Side-chain edits in a minibinder against a guanylate cyclase domain-containing protein

The target, a guanylate cyclase domain-containing protein from Alphaproteobacteria (possibly a single domain of it), had the sequence: MAVILAADVVGFSRLMEVDEERTHAALNTCNSAIAGLVSKHSGRIFAIAGDSFLAEFASPVEAMRAAIEFQEDVSGRSFDLPEGLQMRFRIGINLGDVIVDGGNLFGDGVNVAVRLEALAEPGGICLSSAVYEQVADSDVKPAANPIKDRPPFRFEVGHRSDQRPASFRH

The starting 78-residue minibinder had the sequence: MKKRRKLRRVLFVLLFLYQKDGLWHIRPLELEAEAEVDEDDDDVVISDEIEDRLYEKVEEFQKKNPGARLPYVNYIVR

Predicted complex (target, then binder):
């Protein structure tokens, strides 16, 4: 059993056609960012192919933290760009059986992660039920919100809000 | 030097967690606004206007996705 994260760039071929040099630079920057975030969350990238990558993690919680932080990093880098030049990733996360062969992982656990990635919205994350069940009550995702008063986005300092910096990159 | 606030461009990122076709999704929605930002620590002043716009995005998303929970909200300052 392993936690597999799969990600790719939405519409990469089109971005290359519009501005190849900028797209290459953006991809290189994003690849550097993901390598740091994967390492920060105790994961390992085991495959990179063009605009796609595969990583394993020790736990679903760490994979989810890495995925959210990565998507936020990409959003920040694209903020000032015209919509047609923005680079967006899709991410899928699965917990499943894998076959270990040296530094590589393959098998159904990897294939499901790639399928979940394909179903994710641009800038989004799609999770298998097994991953969701492991992270359901953690502080890495929006909690269930049965607030008696229901102030849905007052941005009041709460236990979850204390984990957000003014700038999420630092 | 005394702290001061400057009008900056801010991107609010609302991360919605919801279920669609038996799969769990996190979907970002974005709201760009100008807001006063503390120059030292990038704290953002959320005006009533910005808060209303954020509420509108939450309500629209929850209308289309009745089971969606309240989003996790963060922001990026430029």
């Amino acid at each position: 059993m392993a936690v597999i994260l799969a990600a790719d760039v939405v519409g990469f071929s089109r971005l290359m056609e519009v501005d190849e040099e900028r797209t290459h630079a953006a991809l290189n920057t994003c690849n550097s960012a993901i390598a740091g975030l994967v390492s920060k969350h105790s994961g390992r990238i085991f495959a990179i192919a063009g605009d796609s990558f595969l990583a394993e993690f020790a736990s679903p919680v760490e994979a989810m933290r890495a995925a959210i932080e990565f998507q936020e990093d990409v959003s920040g880098r694209s903020f000032d760009l015209p919509e047609g030049l923005q680079m967006r990733f899709r991410i899928g996360i699965n917990l499943g059986d894998v076959i270990v062969d040296g530094g590589n992982l393959f098998g159904d656990g990897v294939n499901v992660a790639v399928r979940l990635e394909a179903l994710a919205e641009p800038g989004g994350i799609c999770l298998s039920s097994a991953v969701y069940e492991q992270v359901a009550d953690s502080d890495v995702k929006p909690a269930a919100n049965p607030i008696k008063d229901r102030p849905p986005f007052r941005f009041e300092v709460g236990h979850r809000s204390d984990q957000r910096p003014a700038s999420f990159r630092h | 030097m005394k702290k001061r606030r400057k009008l900056r461009r801010v991107l609010f990122v609302l991360l919605f967690l919801y279920q669609k076709d038996g799969l769990w999704h996190i979907r970002p929605l974005e709201l760009e606004a100008e807001a006063e930002v503390d120059e030292d620590d990038d704290d953002v002043v959320i005006s009533d206007e910005i808060e209303d716009r954020l509420y509108e995005k939450v309500e629209e998303f929850q209308k289309k996705n009745p089971g969606a929970r309240l989003p996790y909200v963060n922001y990026i300052v430029r």

In the starting model, binder strand 2 paired with a target strand through backbone hydrogen bonds from binder W24 and I26 to target L127 and I125. Binder R9, L11, E30, E32 and R78 engaged the target patch around S75, F79, D80 and R88, while binder helix 1 lay against the target loop bearing F153 and F155. All structures and outcomes here came from computational prediction, not from experiment. Each mutant was built on, and compared with, the best binder so far, termed the incumbent.

Predicted affinity following R69E was maintained relative to the starting design. In binder strand 3, the arginine had only grazed target Y132 and A144, and the glutamate made no stable contact. The pose shifted and binder E51 left target F153, but charge at this peripheral position appeared to matter little. The edit was not kept.

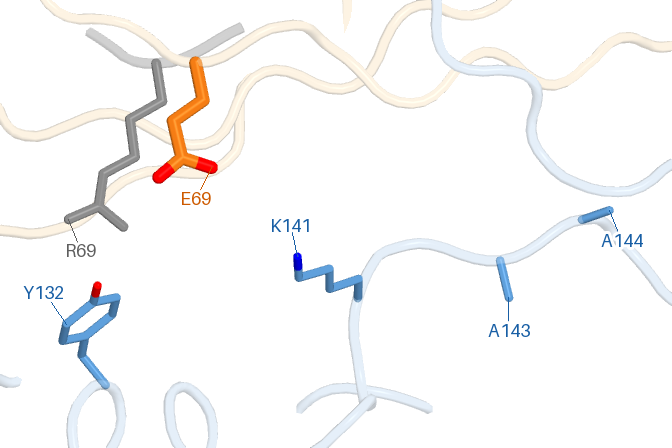
R69E with target Y132, K141, A143 and A144, showing the old side chain in gray, the new in orange and target residues in blue. Each close-up shows one of several predicted models, with close polar atoms joined by dashes; a bond that most other predictions lack is treated as absent in the text.

Computed binding was essentially unaltered by Y75I, which was set aside. The tyrosine in binder strand 3 had rested on target A166, whereas the shorter isoleucine found no partner. Target F153 lost binder E51 and gained binder V73, so the tyrosine's contact seemed dispensable or readily offset.

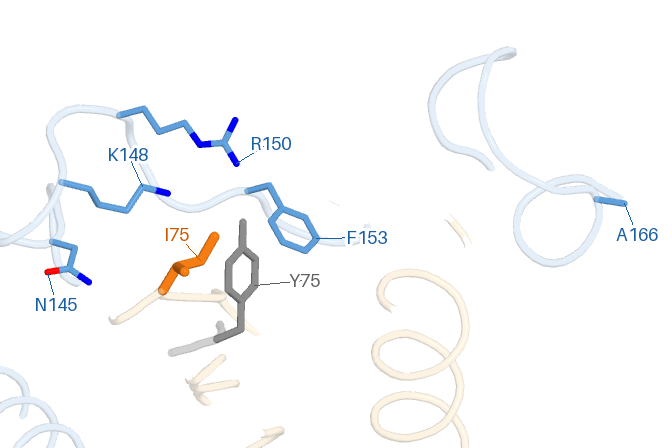
Y75I with target N145, K148, R150, F153 and A166.

Our calculations indicated that W24E disfavored complex formation, and it was rejected. The tryptophan had covered target L127 and Y132 beside the strand pairing. The mutant could not be placed reliably, leaving its contacts unknown. A small, charged side chain was plausibly a poor substitute for an aromatic ring on this largely nonpolar surface.

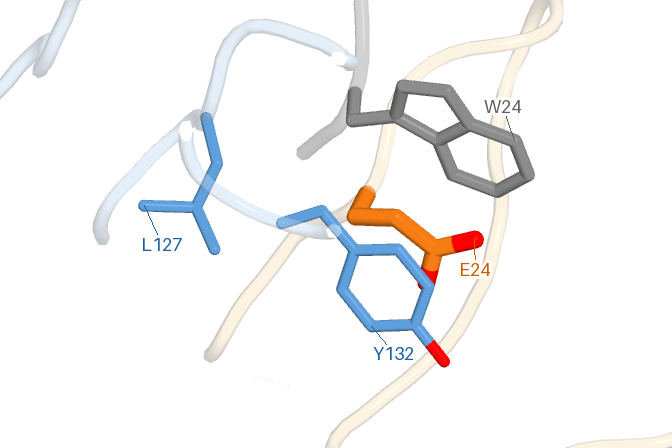
W24E with target L127 and Y132.

Predicted affinity increased following V13I. The valine in binder strand 1 had made no lasting contact, but in a shifted pose the isoleucine packed against target E72. Its extra carbon probably helped it reach that helix, outweighing the separation of binder E51 from target F153. This mutant became the incumbent.

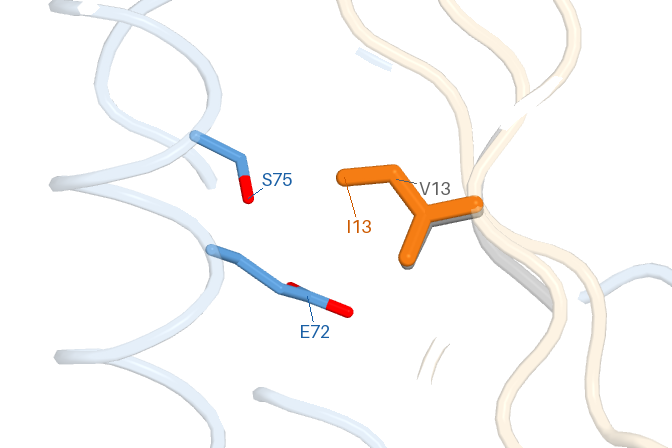
V13I with target E72 and S75, the old binder superimposed on the new pose.

For Y55M, computed binding matched that of the incumbent, which stayed in place. The tyrosine in binder helix 1 had by now lain on target F155 and V157. Methionine held neither, and binder I76 left target G76 as the pose moved, suggesting that these contacts contributed little.

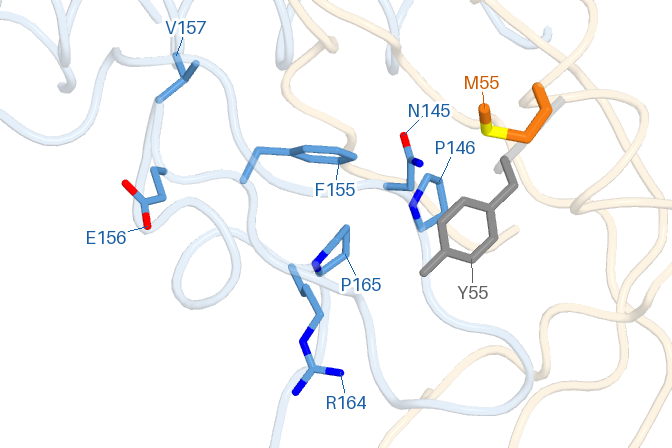
Y55M with nearby target residues, including F155, E156 and V157.

The calculations indicated that P28L favored complex formation, and it was carried forward. The proline in binder strand 2 had touched target G123, while leucine reached target Q71 and E72. Leucine offers more nonpolar surface and generally suits a strand better, and either property may have helped. The accompanying shift separated binder L11 from target S75 and binder I76 from target G76.

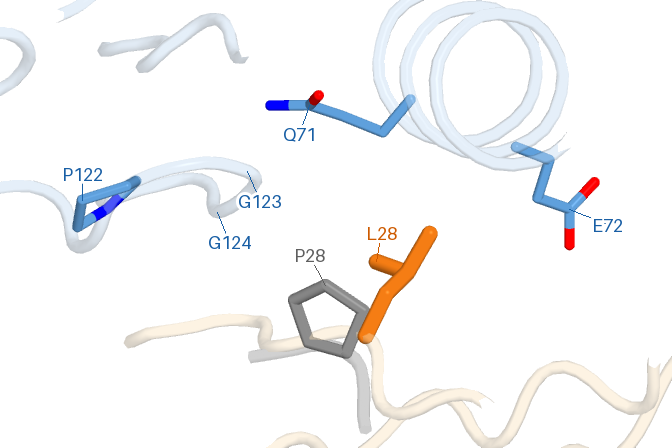
P28L with target Q71, E72, P122, G123 and G124.

Relative to the V13I+P28L incumbent, modelled affinity was maintained following Y72S. The ring in binder strand 3 had packed against target K141, P142 and R154, whereas serine merely brushed R154. A salt bridge between binder R27 and target E121 appeared in the altered pose and may have compensated. The tyrosine was retained.

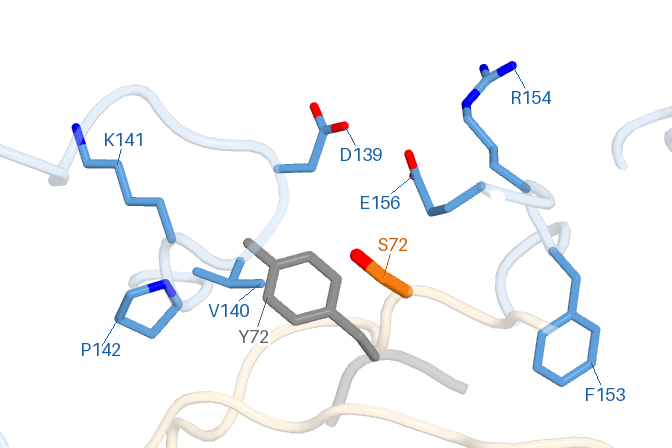
Y72S with nearby target residues, including K141, P142 and R154.

Tighter binding was computed for P71K, which joined the incumbent. The proline in binder strand 3 had skimmed target R154 and F155, and lysine had no stable partner, so the benefit was probably indirect. In the new pose, binder R9 hydrogen-bonded to the backbone of target F79, binder Y72 hydrogen-bonded to target E72, and binder L11 regained target S75. Binder W24 lost its packing against target L127 but kept the backbone bond.

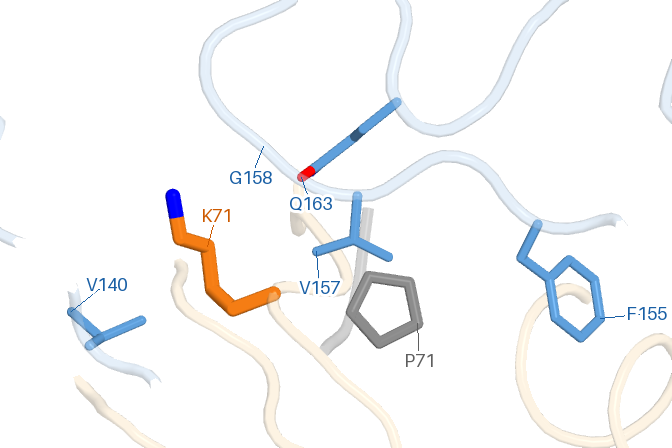
P71K with target V140, F155, V157, G158 and Q163.

Our calculations found K20R neutral toward complex formation, leaving V13I+P28L+P71K as the incumbent. Both side chains formed a salt bridge from binder strand 1 to target E121. Arginine also lay against that glutamate in an adjusted pose, but this apparently added little to the shared positive charge.

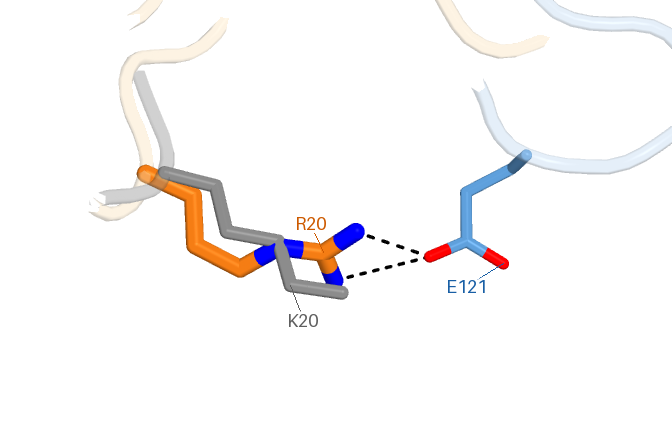
K20R with target E121.

Predicted affinity decreased sharply following F16L, which was rejected. Neither residue at this position in binder strand 1 had a persistent target contact, so direct contacts did not explain the loss. The pose changed: binder R9 and L11 released target F79 and S75, while binder V73, Y75 and I76 met target F155, F153 and P142, respectively. The phenylalanine may have supported the binder's own fold, holding strand 1 in position.

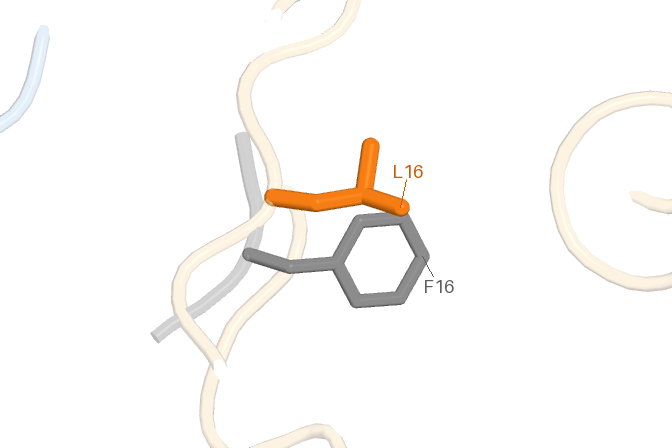
F16L, with no target residue near enough to be drawn.

Computed binding was about the same with Y55R, which was not adopted. In the incumbent, the tyrosine contacted target F168. Arginine instead lay against target F155, and the repositioned binder brought its I46 onto target F168, possibly exchanging one aromatic contact for a comparable one.

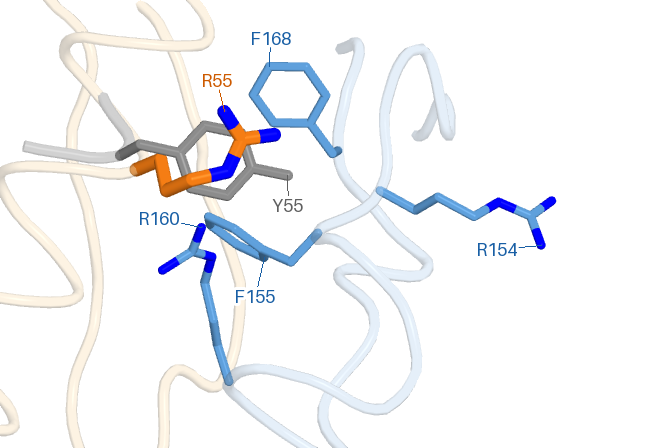
Y55R with target R154, F155, R160 and F168.

The calculations indicated that Y55F was neutral toward complex formation, and the incumbent stood. Without its hydroxyl, the ring moved from target F168 to F155. As the pose changed, binder Y75 gained target P151 and binder L23 lost target L119. The hydroxyl thus appeared unnecessary.

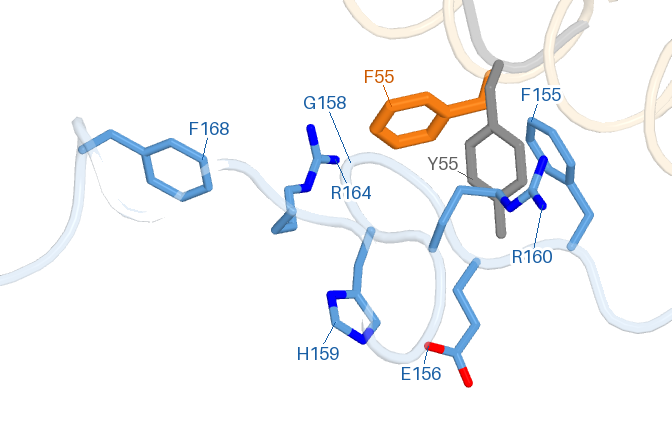
Y55F with nearby target residues, including F155, R160 and F168.

Expected affinity was maintained following E51Q, which was not kept. The glutamate in binder helix 1 had lightly touched target F153 and R154, and glutamine grazed only F153, suggesting that the charge had done little. The binder resettled with its I46 on target F155 and its Y72 away from target P142.

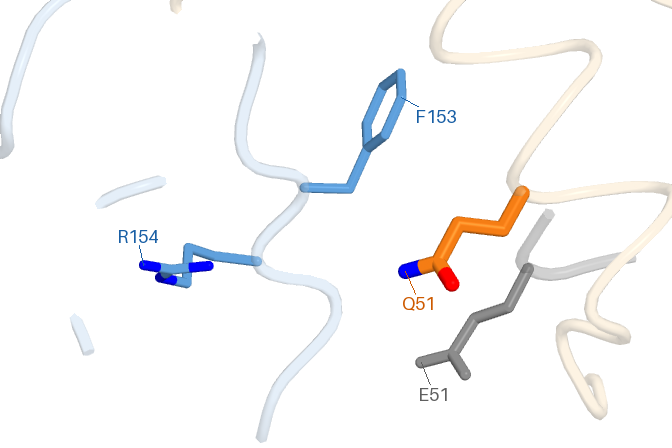
E51Q with target F153 and R154.

Essentially unaltered binding was computed for W24Y, so tryptophan stayed. Tyrosine preserved the backbone hydrogen bond to target L127 and the packing against Y132, and also reached target S129. The shifted pose lacked the salt bridge from binder K20 to target E121. Taken with W24E, this suggested that the position needed an aromatic or similarly bulky side chain, though not specifically tryptophan.

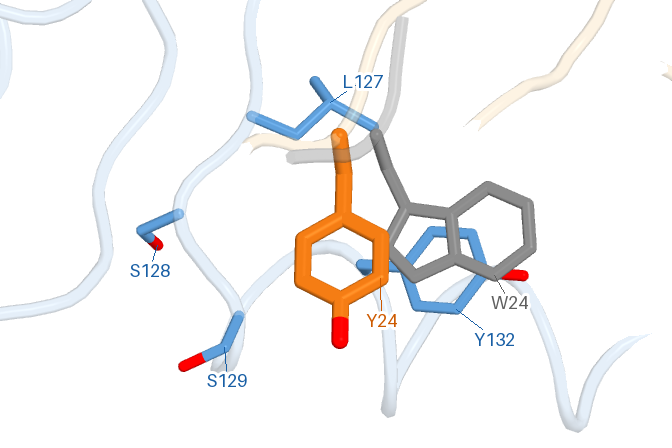
W24Y with target L127, S128, S129 and Y132.

In our calculations, Q62E neither favored nor disfavored complex formation, and it was dropped. Neither side chain in binder helix 1 engaged the target consistently, which probably explained the tolerance of a new charge. Binder F12 and V73 met target I147 in a changed pose, without evident benefit.

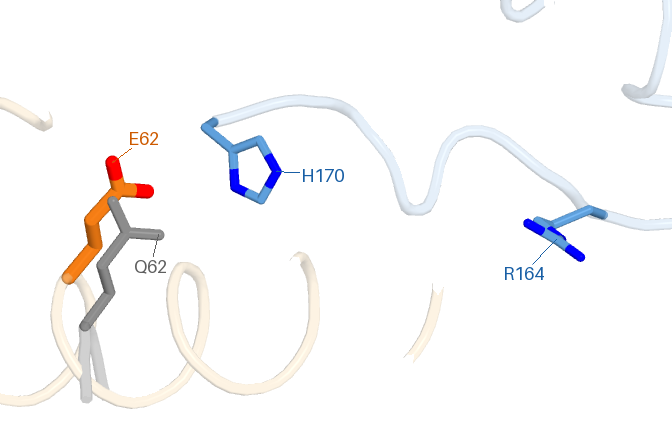
Q62E with target R164 and H170.

Modelled affinity remained level with the incumbent following Y18A, which was not retained. The tyrosine in binder strand 1 had scarcely reached target E121, and alanine had no stable contact, so the ring seemed expendable. In the rearranged complex, binder V58 met target F155, binder N74 hydrogen-bonded to the backbone of target A144, and binder L23 left target L119.

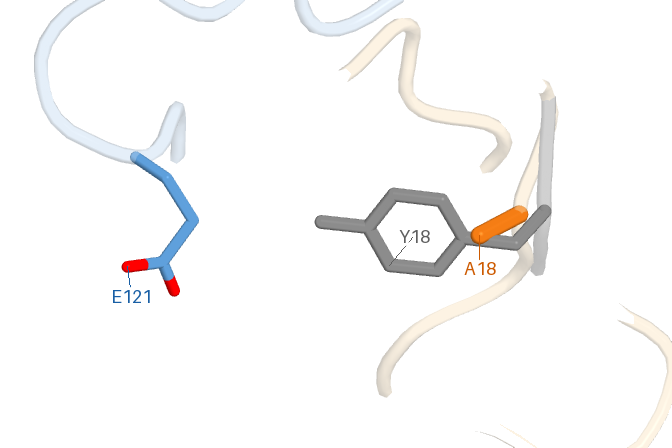
Y18A with target E121.

For Y55I, computed binding was effectively unchanged, and the incumbent remained. The pose moved, with isoleucine resting on target V157 where tyrosine had touched target F168. Methionine, arginine, phenylalanine and isoleucine had each performed like tyrosine, consistent with a loosely defined contact that required no particular shape.

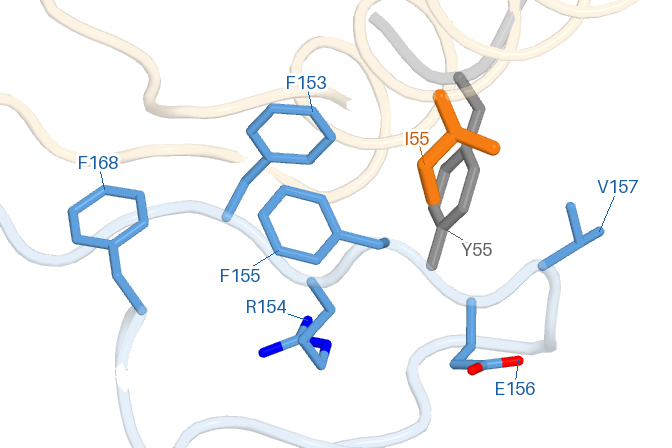
Y55I with nearby target residues, including F155, V157 and F168.

The best design overall was V13I+P28L+P71K, with a confidently modelled interface and far better predicted binding than the start. Its sequence was: MKKRRKLRRVLFILLFLYQKDGLWHIRLLELEAEAEVDEDDDDVVISDEIEDRLYEKVEEFQKKNPGARLKYVNYIVR

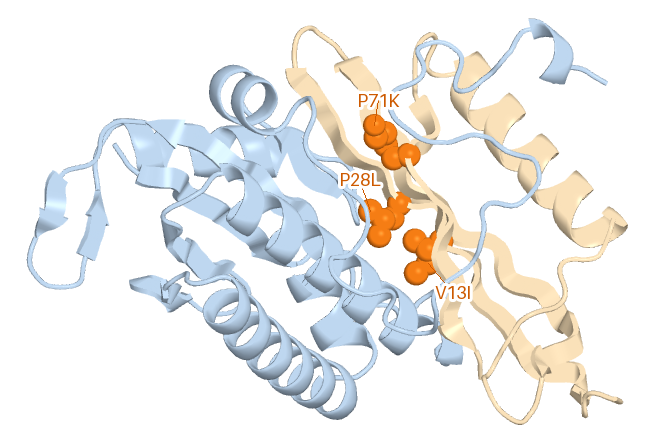
The whole final complex, with the target pale blue, the binder pale orange and the side chains of V13I+P28L+P71K as orange spheres.

Overall, the predictions favored a binder that paired its strand 2 with target I125 and L127 and covered the adjacent nonpolar surface. This meant an aromatic residue at binder position 24 against target Y132, flanked by binder L23 on target L116, L119 and C126 and binder I26 on target M64 and I68. Larger aliphatic side chains at binder positions 13 and 28 were favored, reaching the target helix around E72. Binder R9 and R78 supplied positive charge to target D80 and packed against F79, while binder E30 engaged target S75 and R88. Those charged residues, like binder L23 and I26, were never edited, so their importance was inferred from contacts alone.

Away from direct contact, the predictions favored lysine over proline at binder position 71 and phenylalanine over leucine at position 16. Either lysine or arginine at binder position 20 served target E121, and the edits tried at binder positions 18, 51, 55, 62, 69, 72 and 75 made little difference. The changes to avoid, according to the predictions, were an acidic residue in place of binder W24 and a smaller side chain such as leucine in place of binder F16.